Stepwise mutation of a minibinder against a Paenibacillus HTH LytTR-type domain-containing protein

The target is an HTH LytTR-type domain-containing protein from Paenibacillus.

Target sequence: MNLPLPCINKNKDKVSVFIEEVVLFTVQKNDLLVHTVTEKYILRLQGSLDAFEVIFSPFGFSKLDSGNLVHLAKIKYIDEKLRTAHFDNNLQVNISMPNMHKVKHLPRKTKKTRVDHAI

Starting binder sequence: SRRIRKIENAMKVLRNNIAEYKKLLAEAKADRKAAGGPKTKRGKKAQRLINQYKATIKSLKVRLKKAKKMYRKALQ

Modelled complex:
């Protein structure tokens, strides 16, 4: 089911953002930000990222550090040295060391290393 | 204890989200009326949101019921 999230856009208009379009959630001051590949919005639902991880895990979201909740299927590649997850449009988030196991199966940044030489 | 606290937090968030989606449902119904009913261009968009909000509320209520059962079992 494509869940509509109540949000506010940059023009302060109330809009719906569907969860399948969401790349990640982040925290900025007192706001939860909803990121798509093109825009960011402010979420109008109350709760912490920990609570929303519980609610949105069936849609493929997981926390990669204390400040983000990531749609794992939207990750384009992992930079293992920097411990960052990268999305389209130069969007990236940090991955804490304990959470690196959650992305071990995802593509790594290409520099002709061990991962890229696998047939 | 830690499991119980996690279940309690999940129930609290589910209740709050259900209440918020009920407000959104009421707003979408008002939008449908202002648009001249469900068959106009704006009214059809409002009707789709109404249907989605109703389904969302139903799904969250099912999850809340499951969380309540888990809570009771954890308390023994």

All structures and binding outcomes described here are computed predictions, and none has been measured.

Step 1. Mutating binder Ser59 to Thr, in the second helix, is predicted to stabilize the complex greatly. Serine only grazes target Met1, whereas threonine packs against it, plausibly because the added methyl group gives methionine more nonpolar surface to rest on. In the first helix, binder Lys6 also gains contact with target Asp50 and a salt bridge to Glu53. The mutation is kept, and this design becomes the parent, the best so far and the basis for further mutation.

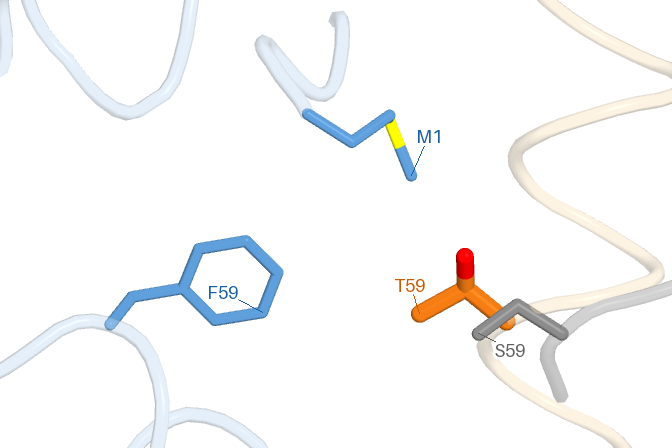
Binder Ser59 (gray) to Thr (orange), with target Met1 and Phe59 in blue. Only one of the repeated predictions is pictured each time, with dashes for its possible hydrogen bonds; a bond that most other predictions lack is treated as absent in the text.

Step 2. Glu20 to Leu, in the binder's first helix, scores far below the parent and is discarded. Both side chains lie against target Leu45, so the contacts do not explain the drop. Glutamate's polar end may suit this site better than a branched hydrocarbon, despite the hydrophobic neighbor.

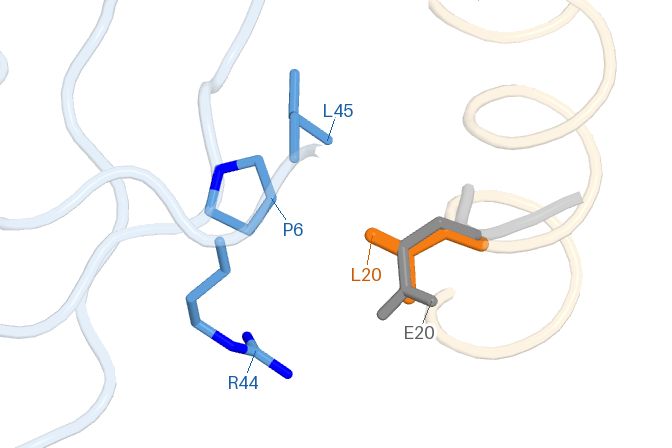
Binder Glu20 to Leu, with target Pro6, Arg44 and Leu45.

Step 3. Changing binder Leu14 to Phe in the first helix is predicted to be very harmful. Leucine contacts target Ile55, and the larger ring reaches Val54 as well. Binder Val13 and Asn17 gain packing on target Val54 and Ile55, respectively, and binder Glu27 forms a salt bridge with target Arg44. However, binder Lys6 leaves target Asp50 and Glu53, and binder Asn9 loses its hydrogen bond to target Ser48. The ring may shift the helix into a poorer fit despite the new contacts. Leu14 stays.

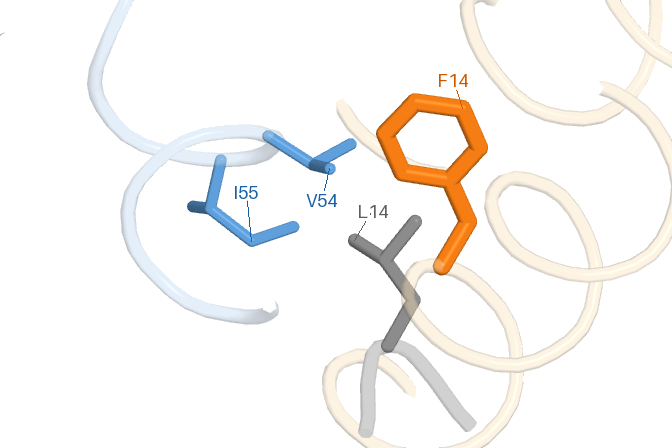
Binder Leu14 to Phe beside target Val54 and Ile55.

Step 4. With Gln52 to Phe in its second helix, the binder underperforms badly in silico, and the mutation is dropped. Phenylalanine meets target Pro4 and Phe18 just as glutamine does, so its bulk brings no new partner. Meanwhile, binder Lys6 loses its salt bridge to target Glu53, and binder Asn9 its hydrogen bond to target Ser48. These distant changes suggest that accommodating the rigid ring alters how the binder sits.

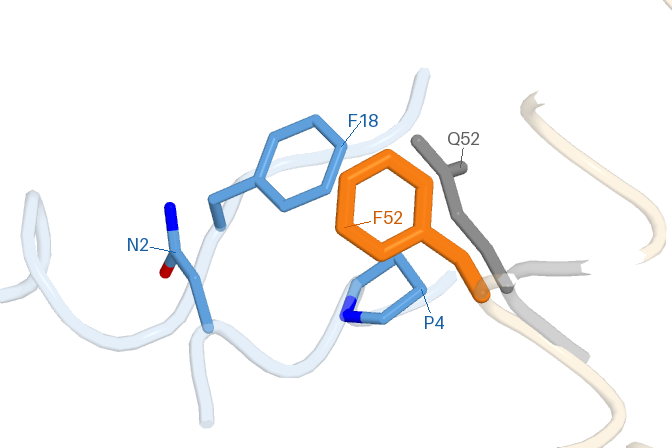
Binder Gln52 to Phe, with target Asn2, Pro4 and Phe18.

Step 5. Arg63 to Lys, in the binder's second helix, is predicted to destabilize the complex severely. Arginine hydrogen-bonds to the backbone of target Val54 and Ile55 and rests on Pro58, while lysine merely brushes Ile55 and Pro58. Binder Lys6 also loses contact with target Asp50, and binder Asn9 its bond to target Ser48. Positive charge alone seems unable to replace the contacts made by arginine's longer side chain and broad guanidinium group. Arg63 is retained.

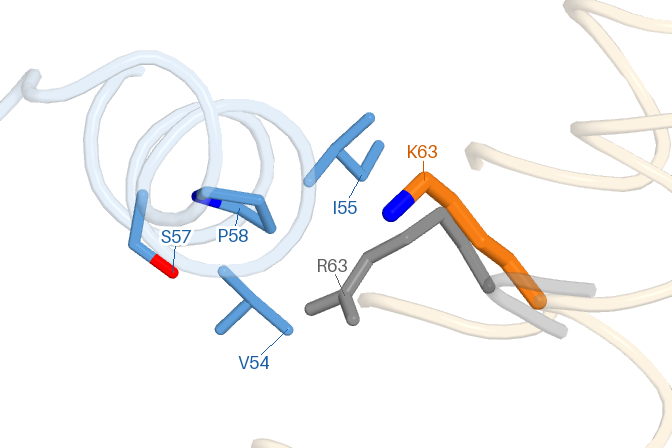
Binder Arg63 to Lys, with target Val54, Ile55, Ser57 and Pro58.

Step 6. Mutating binder Tyr21 to Phe in the first helix is predicted to be highly damaging and is rejected. Tyrosine packs against target Pro6 and Leu45 and hydrogen-bonds to the backbone of Pro4. Phenylalanine lacks the hydroxyl needed for that bond, which may matter in this parent. The mutant cannot be placed reliably on the target, however, so its contacts are unknown and the explanation is tentative.

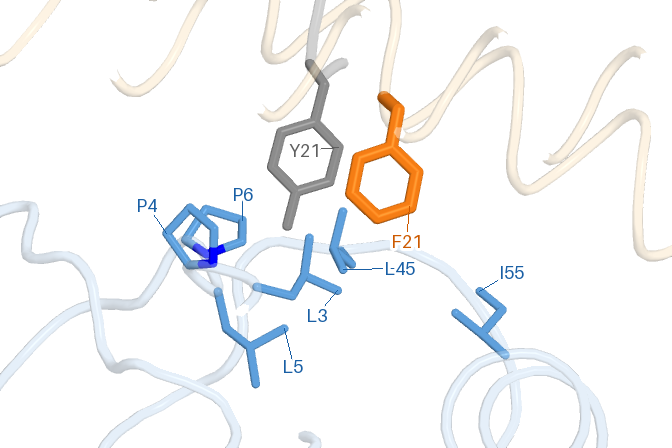
Binder Tyr21 to Phe among target residues including Pro4, Pro6 and Leu45.

Step 7. The binder carrying Glu20 to Ala scores far below the parent and is set aside. Alanine hardly reaches target Leu45, against which glutamate packs. Lost reach cannot be the whole account of this position, since leucine keeps the contact and also does poorly. Together the results suggest a need for both length and a polar end.

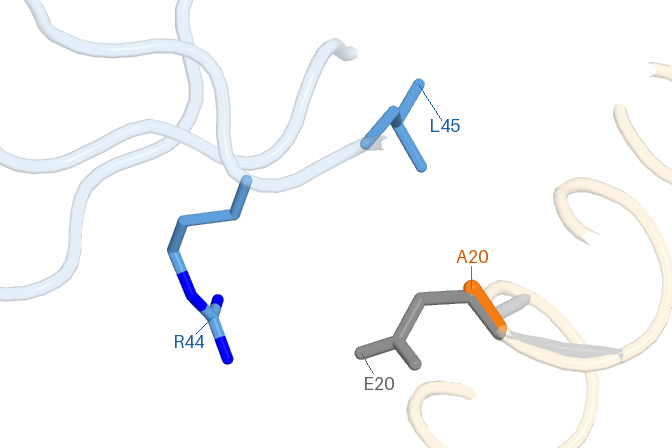
Binder Glu20 to Ala near target Arg44 and Leu45.

Step 8. Lys54 to Thr, in the binder's second helix, is predicted to be harmless but brings no gain. Neither residue makes a lasting contact with the target, which probably explains why a shorter, uncharged side chain changes so little. The parent keeps lysine.

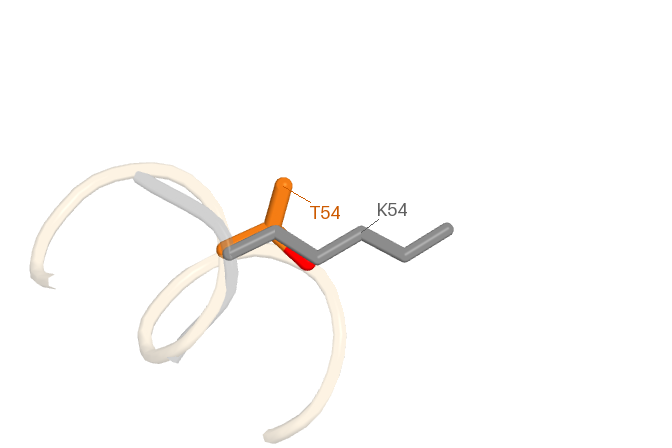
Binder Lys54 to Thr, with no target residue near enough to be drawn.

Step 9. With Ala67 to Ile in its second helix, the binder outperforms the parent in silico. Alanine has no stable partner, whereas isoleucine reaches target Val54 and Ile55, and covering this hydrophobic patch on a target helix is the likely benefit. Binder Leu60 also gains packing on target Leu3, and binder Arg63 a hydrogen bond to target Ser57. In exchange, binder Asn9 and Tyr53 lose their contacts with target Ser48 and Pro4, respectively. The new parent carries both Thr59 and Ile67.

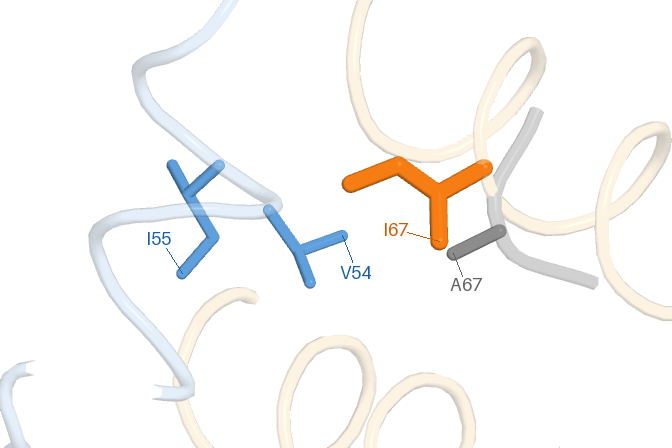
Binder Ala67 to Ile beside target Val54 and Ile55.

Step 10. Repeated on the new parent, binder Arg63 to Lys is predicted to be harmful, though less so than before. Lysine keeps the hydrogen bond to the backbone of target Val54 and packs against Ile55, but lacks arginine's bonds to Ile55 and Ser57 and its contact with Pro58. Binder Tyr53 regains target Pro4, while binder Leu60 and Ile67 part from target Leu3 and Ile55, respectively. Loosened packing around the lysine may therefore contribute to the penalty. Arginine stays.

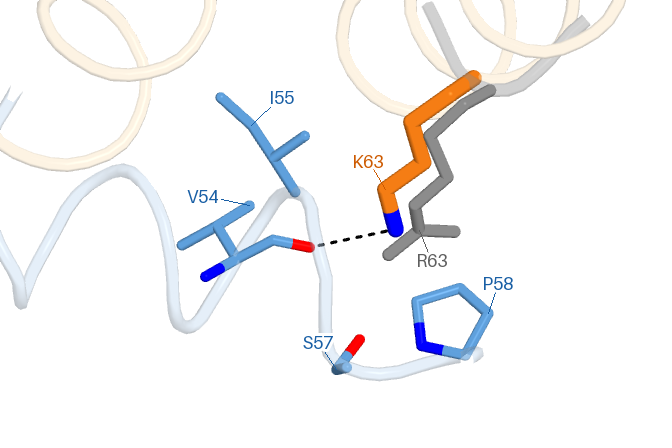
Binder Arg63 to Lys near target Val54, Ile55, Ser57 and Pro58.

Step 11. Changing binder Glu20 to Gln is predicted to be tolerated, without an advantage, and is not carried forward. Glutamine preserves the packing on target Leu45 and adds a hydrogen bond to the backbone of Gln46, while binder Ala55 slips from target Met1. Set beside leucine and alanine, albeit on an earlier parent, this suggests that length and polarity matter here more than negative charge.

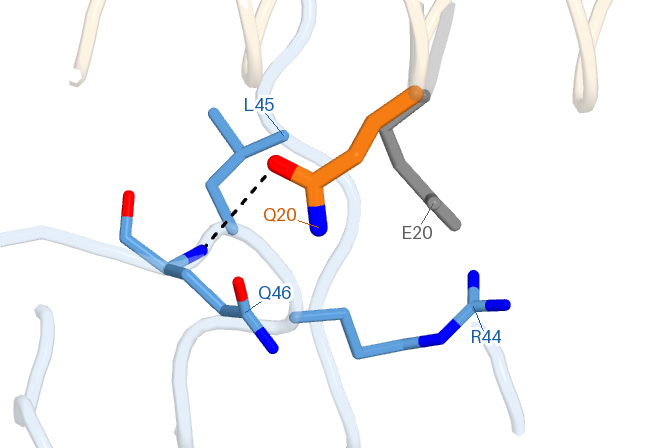
Binder Glu20 to Gln, with target Arg44, Leu45 and Gln46.

Step 12. Leu49 to Ile, in the binder's second helix, scores about level with the parent. Leucine only skims target Ser16, and isoleucine has no persistent contact, so the position appears too peripheral for its branching to matter. Binder Tyr53 recovers its packing on target Pro4 without evident benefit, and the parent is unchanged.

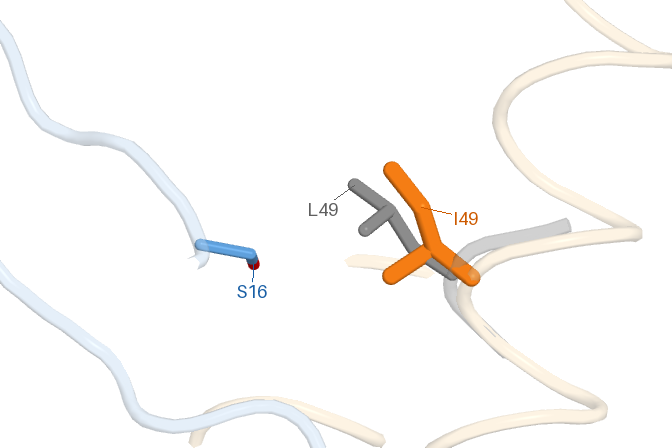
Binder Leu49 to Ile near target Ser16.

Step 13. Mutating binder Ala55 to Pro in the second helix is predicted to be neutral and is not adopted. Both residues offer a small nonpolar surface to target Met1, which may explain the tie. Proline lacks a backbone amide hydrogen and usually strains a helix, so this tolerance should not be assumed elsewhere.

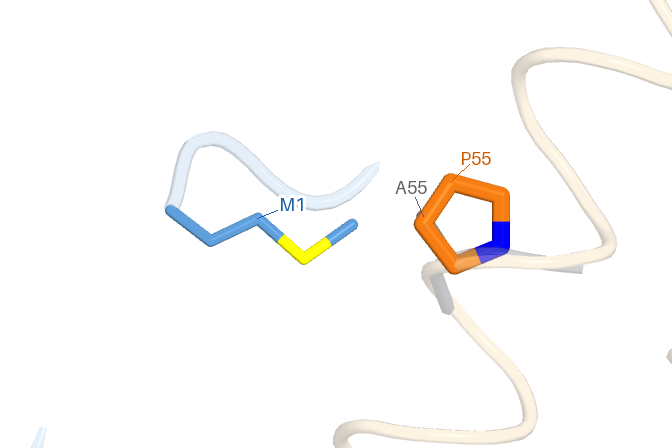
Binder Ala55 to Pro beside target Met1.

Step 14. With Thr56 to Val in its second helix, the binder performs much like the parent in silico. Replacing the hydroxyl with a methyl group keeps the contact with target Leu3 and adds Pro4. Binder Gln52, Ala55 and Leu60, however, lose their packing on target Phe18, Met1 and Leu3, respectively. The local gain and neighboring losses may cancel, and threonine remains.

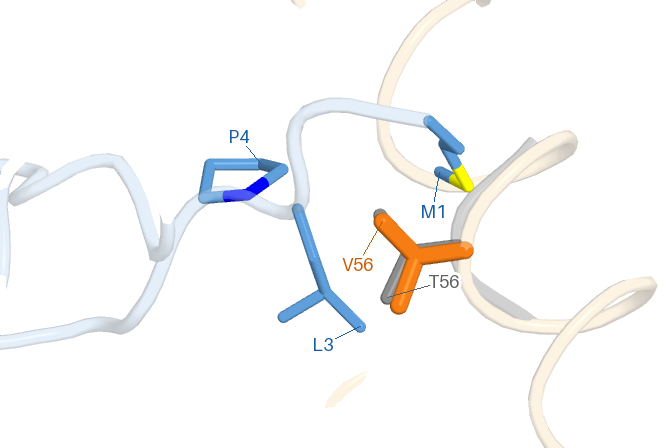
Binder Thr56 to Val, with target Met1, Leu3 and Pro4.

Step 15. Binder Tyr21 to Phe, now made on the parent containing Ile67, is predicted to be tolerated, with no real change. The ring still lies against target Pro6 and Leu45, although the hydrogen bond to the Pro4 backbone is gone. This design differs from that of step 6 only at binder position 67, so the extra packing there may make the hydroxyl dispensable. The parent keeps tyrosine.

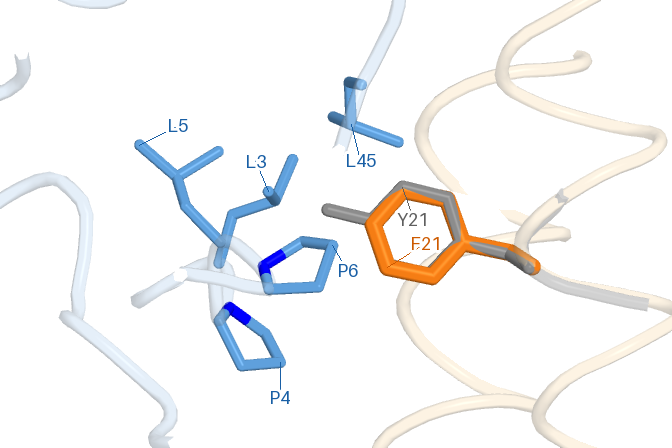
Binder Tyr21 to Phe, with target Leu3, Pro4, Leu5, Pro6 and Leu45.

Step 16. Leu60 to Arg, in the binder's second helix, is predicted neither to stabilize nor to destabilize the complex. Arginine contacts target Leu3 as leucine does, presumably through the hydrocarbon stretch of its side chain. Binder Gln52 picks up target Pro4, while binder Ala55 loses target Met1. The mutation is not retained.

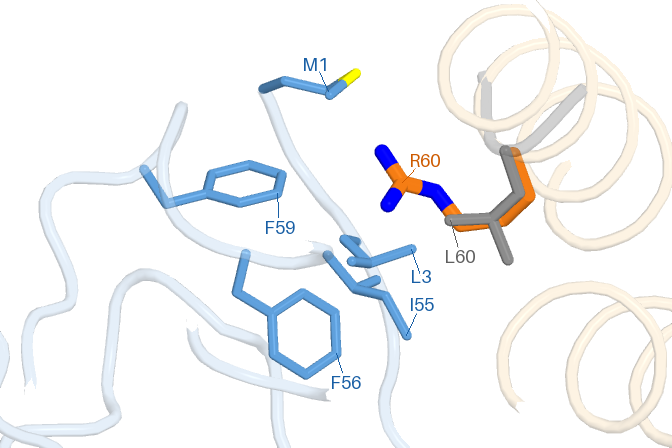
Binder Leu60 to Arg, with target Met1, Leu3, Ile55, Phe56 and Phe59.

Step 17. The charge reversal Lys6 to Glu, in the binder's first helix, is predicted to be harmless, though no improvement. Lysine packs against target Asp50 and Val54 and forms a salt bridge with Glu53. Glutamate holds no steady contact, as might be expected beside acidic residues. The lysine's interactions thus seem to add little in this parent, perhaps because water competes for surface charges. The parent stands.

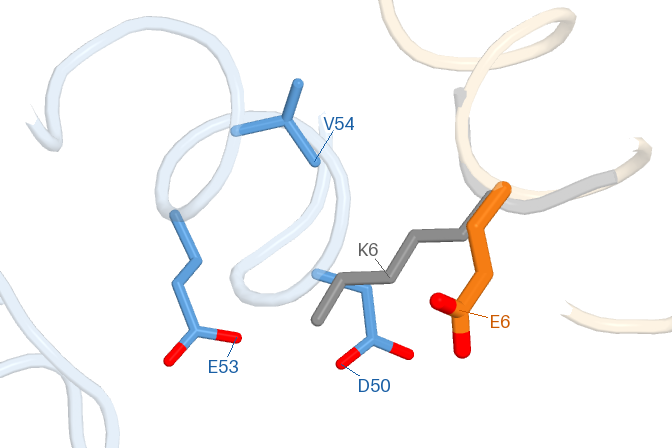
Binder Lys6 to Glu near target Asp50, Glu53 and Val54.

Step 18. The binder carrying Arg63 to Val scores on a par with the parent and does not replace it. Valine packs against target Ile55 but gives up arginine's hydrogen bonds to Val54, Ile55 and Ser57 and its contact with Pro58. Binder Ala55 also loses target Met1. Those hydrogen bonds therefore appear dispensable in this parent. Unlike lysine, valine leaves the packing of binder Leu60 and Ile67 intact and brings no charge to the hydrophobic patch, either of which could explain the difference.

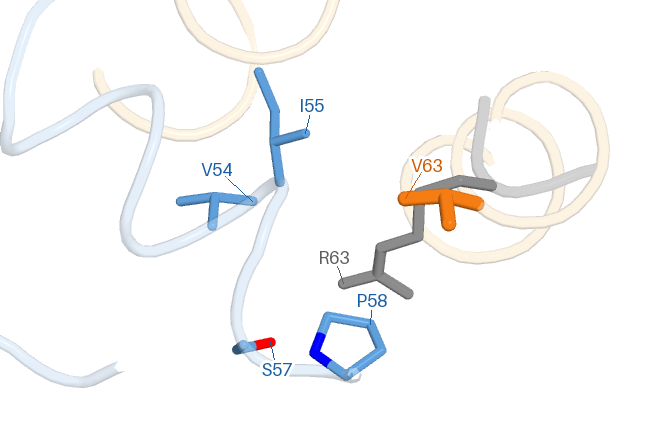
Binder Arg63 to Val, with target Val54, Ile55, Ser57 and Pro58.

The best design overall is that of step 9, which combines Ser59 to Thr with Ala67 to Ile. It scores far above the starting binder, and its interface is predicted with confidence.

Final binder sequence: SRRIRKIENAMKVLRNNIAEYKKLLAEAKADRKAAGGPKTKRGKKAQRLINQYKATIKTLKVRLKKIKKMYRKALQ

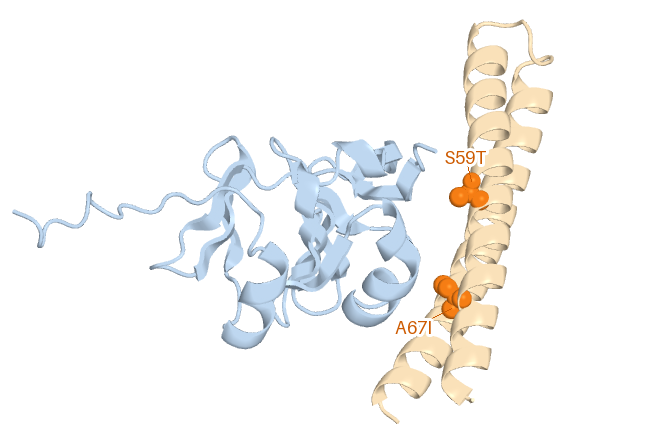
The final complex, with the target in pale blue, the binder in pale orange and the mutated side chains Thr59 and Ile67 as orange spheres.

The predictions favor a binder that covers the target's nonpolar surfaces at Met1, Leu3, Pro6, Leu45, Val54 and Ile55. The gains come from modest, branched additions to the binder's second helix: threonine at 59 against target Met1, and isoleucine at 67 against target Val54 and Ile55. From the first helix, binder Val13 and Leu14 also meet target Ile55. Binder position 20 favors a long polar side chain, glutamate or glutamine, beside target Leu45. Position 21 presents an aromatic ring to target Pro6 and Leu45, with tyrosine the safer choice. At binder position 63, the models accept either hydrogen-bonding arginine or, with Ile67 present, compact valine.

The predictions disfavor phenylalanine at binder positions 14 and 52, leucine or alanine at 20, and lysine at 63, while the substitutions examined at 6, 49, 54, 55, 56 and 60 make little difference. Overall, they favor added nonpolar packing where a small side chain falls short of the target, and disfavor aromatic bulk at the tested sites where a smaller residue already fits.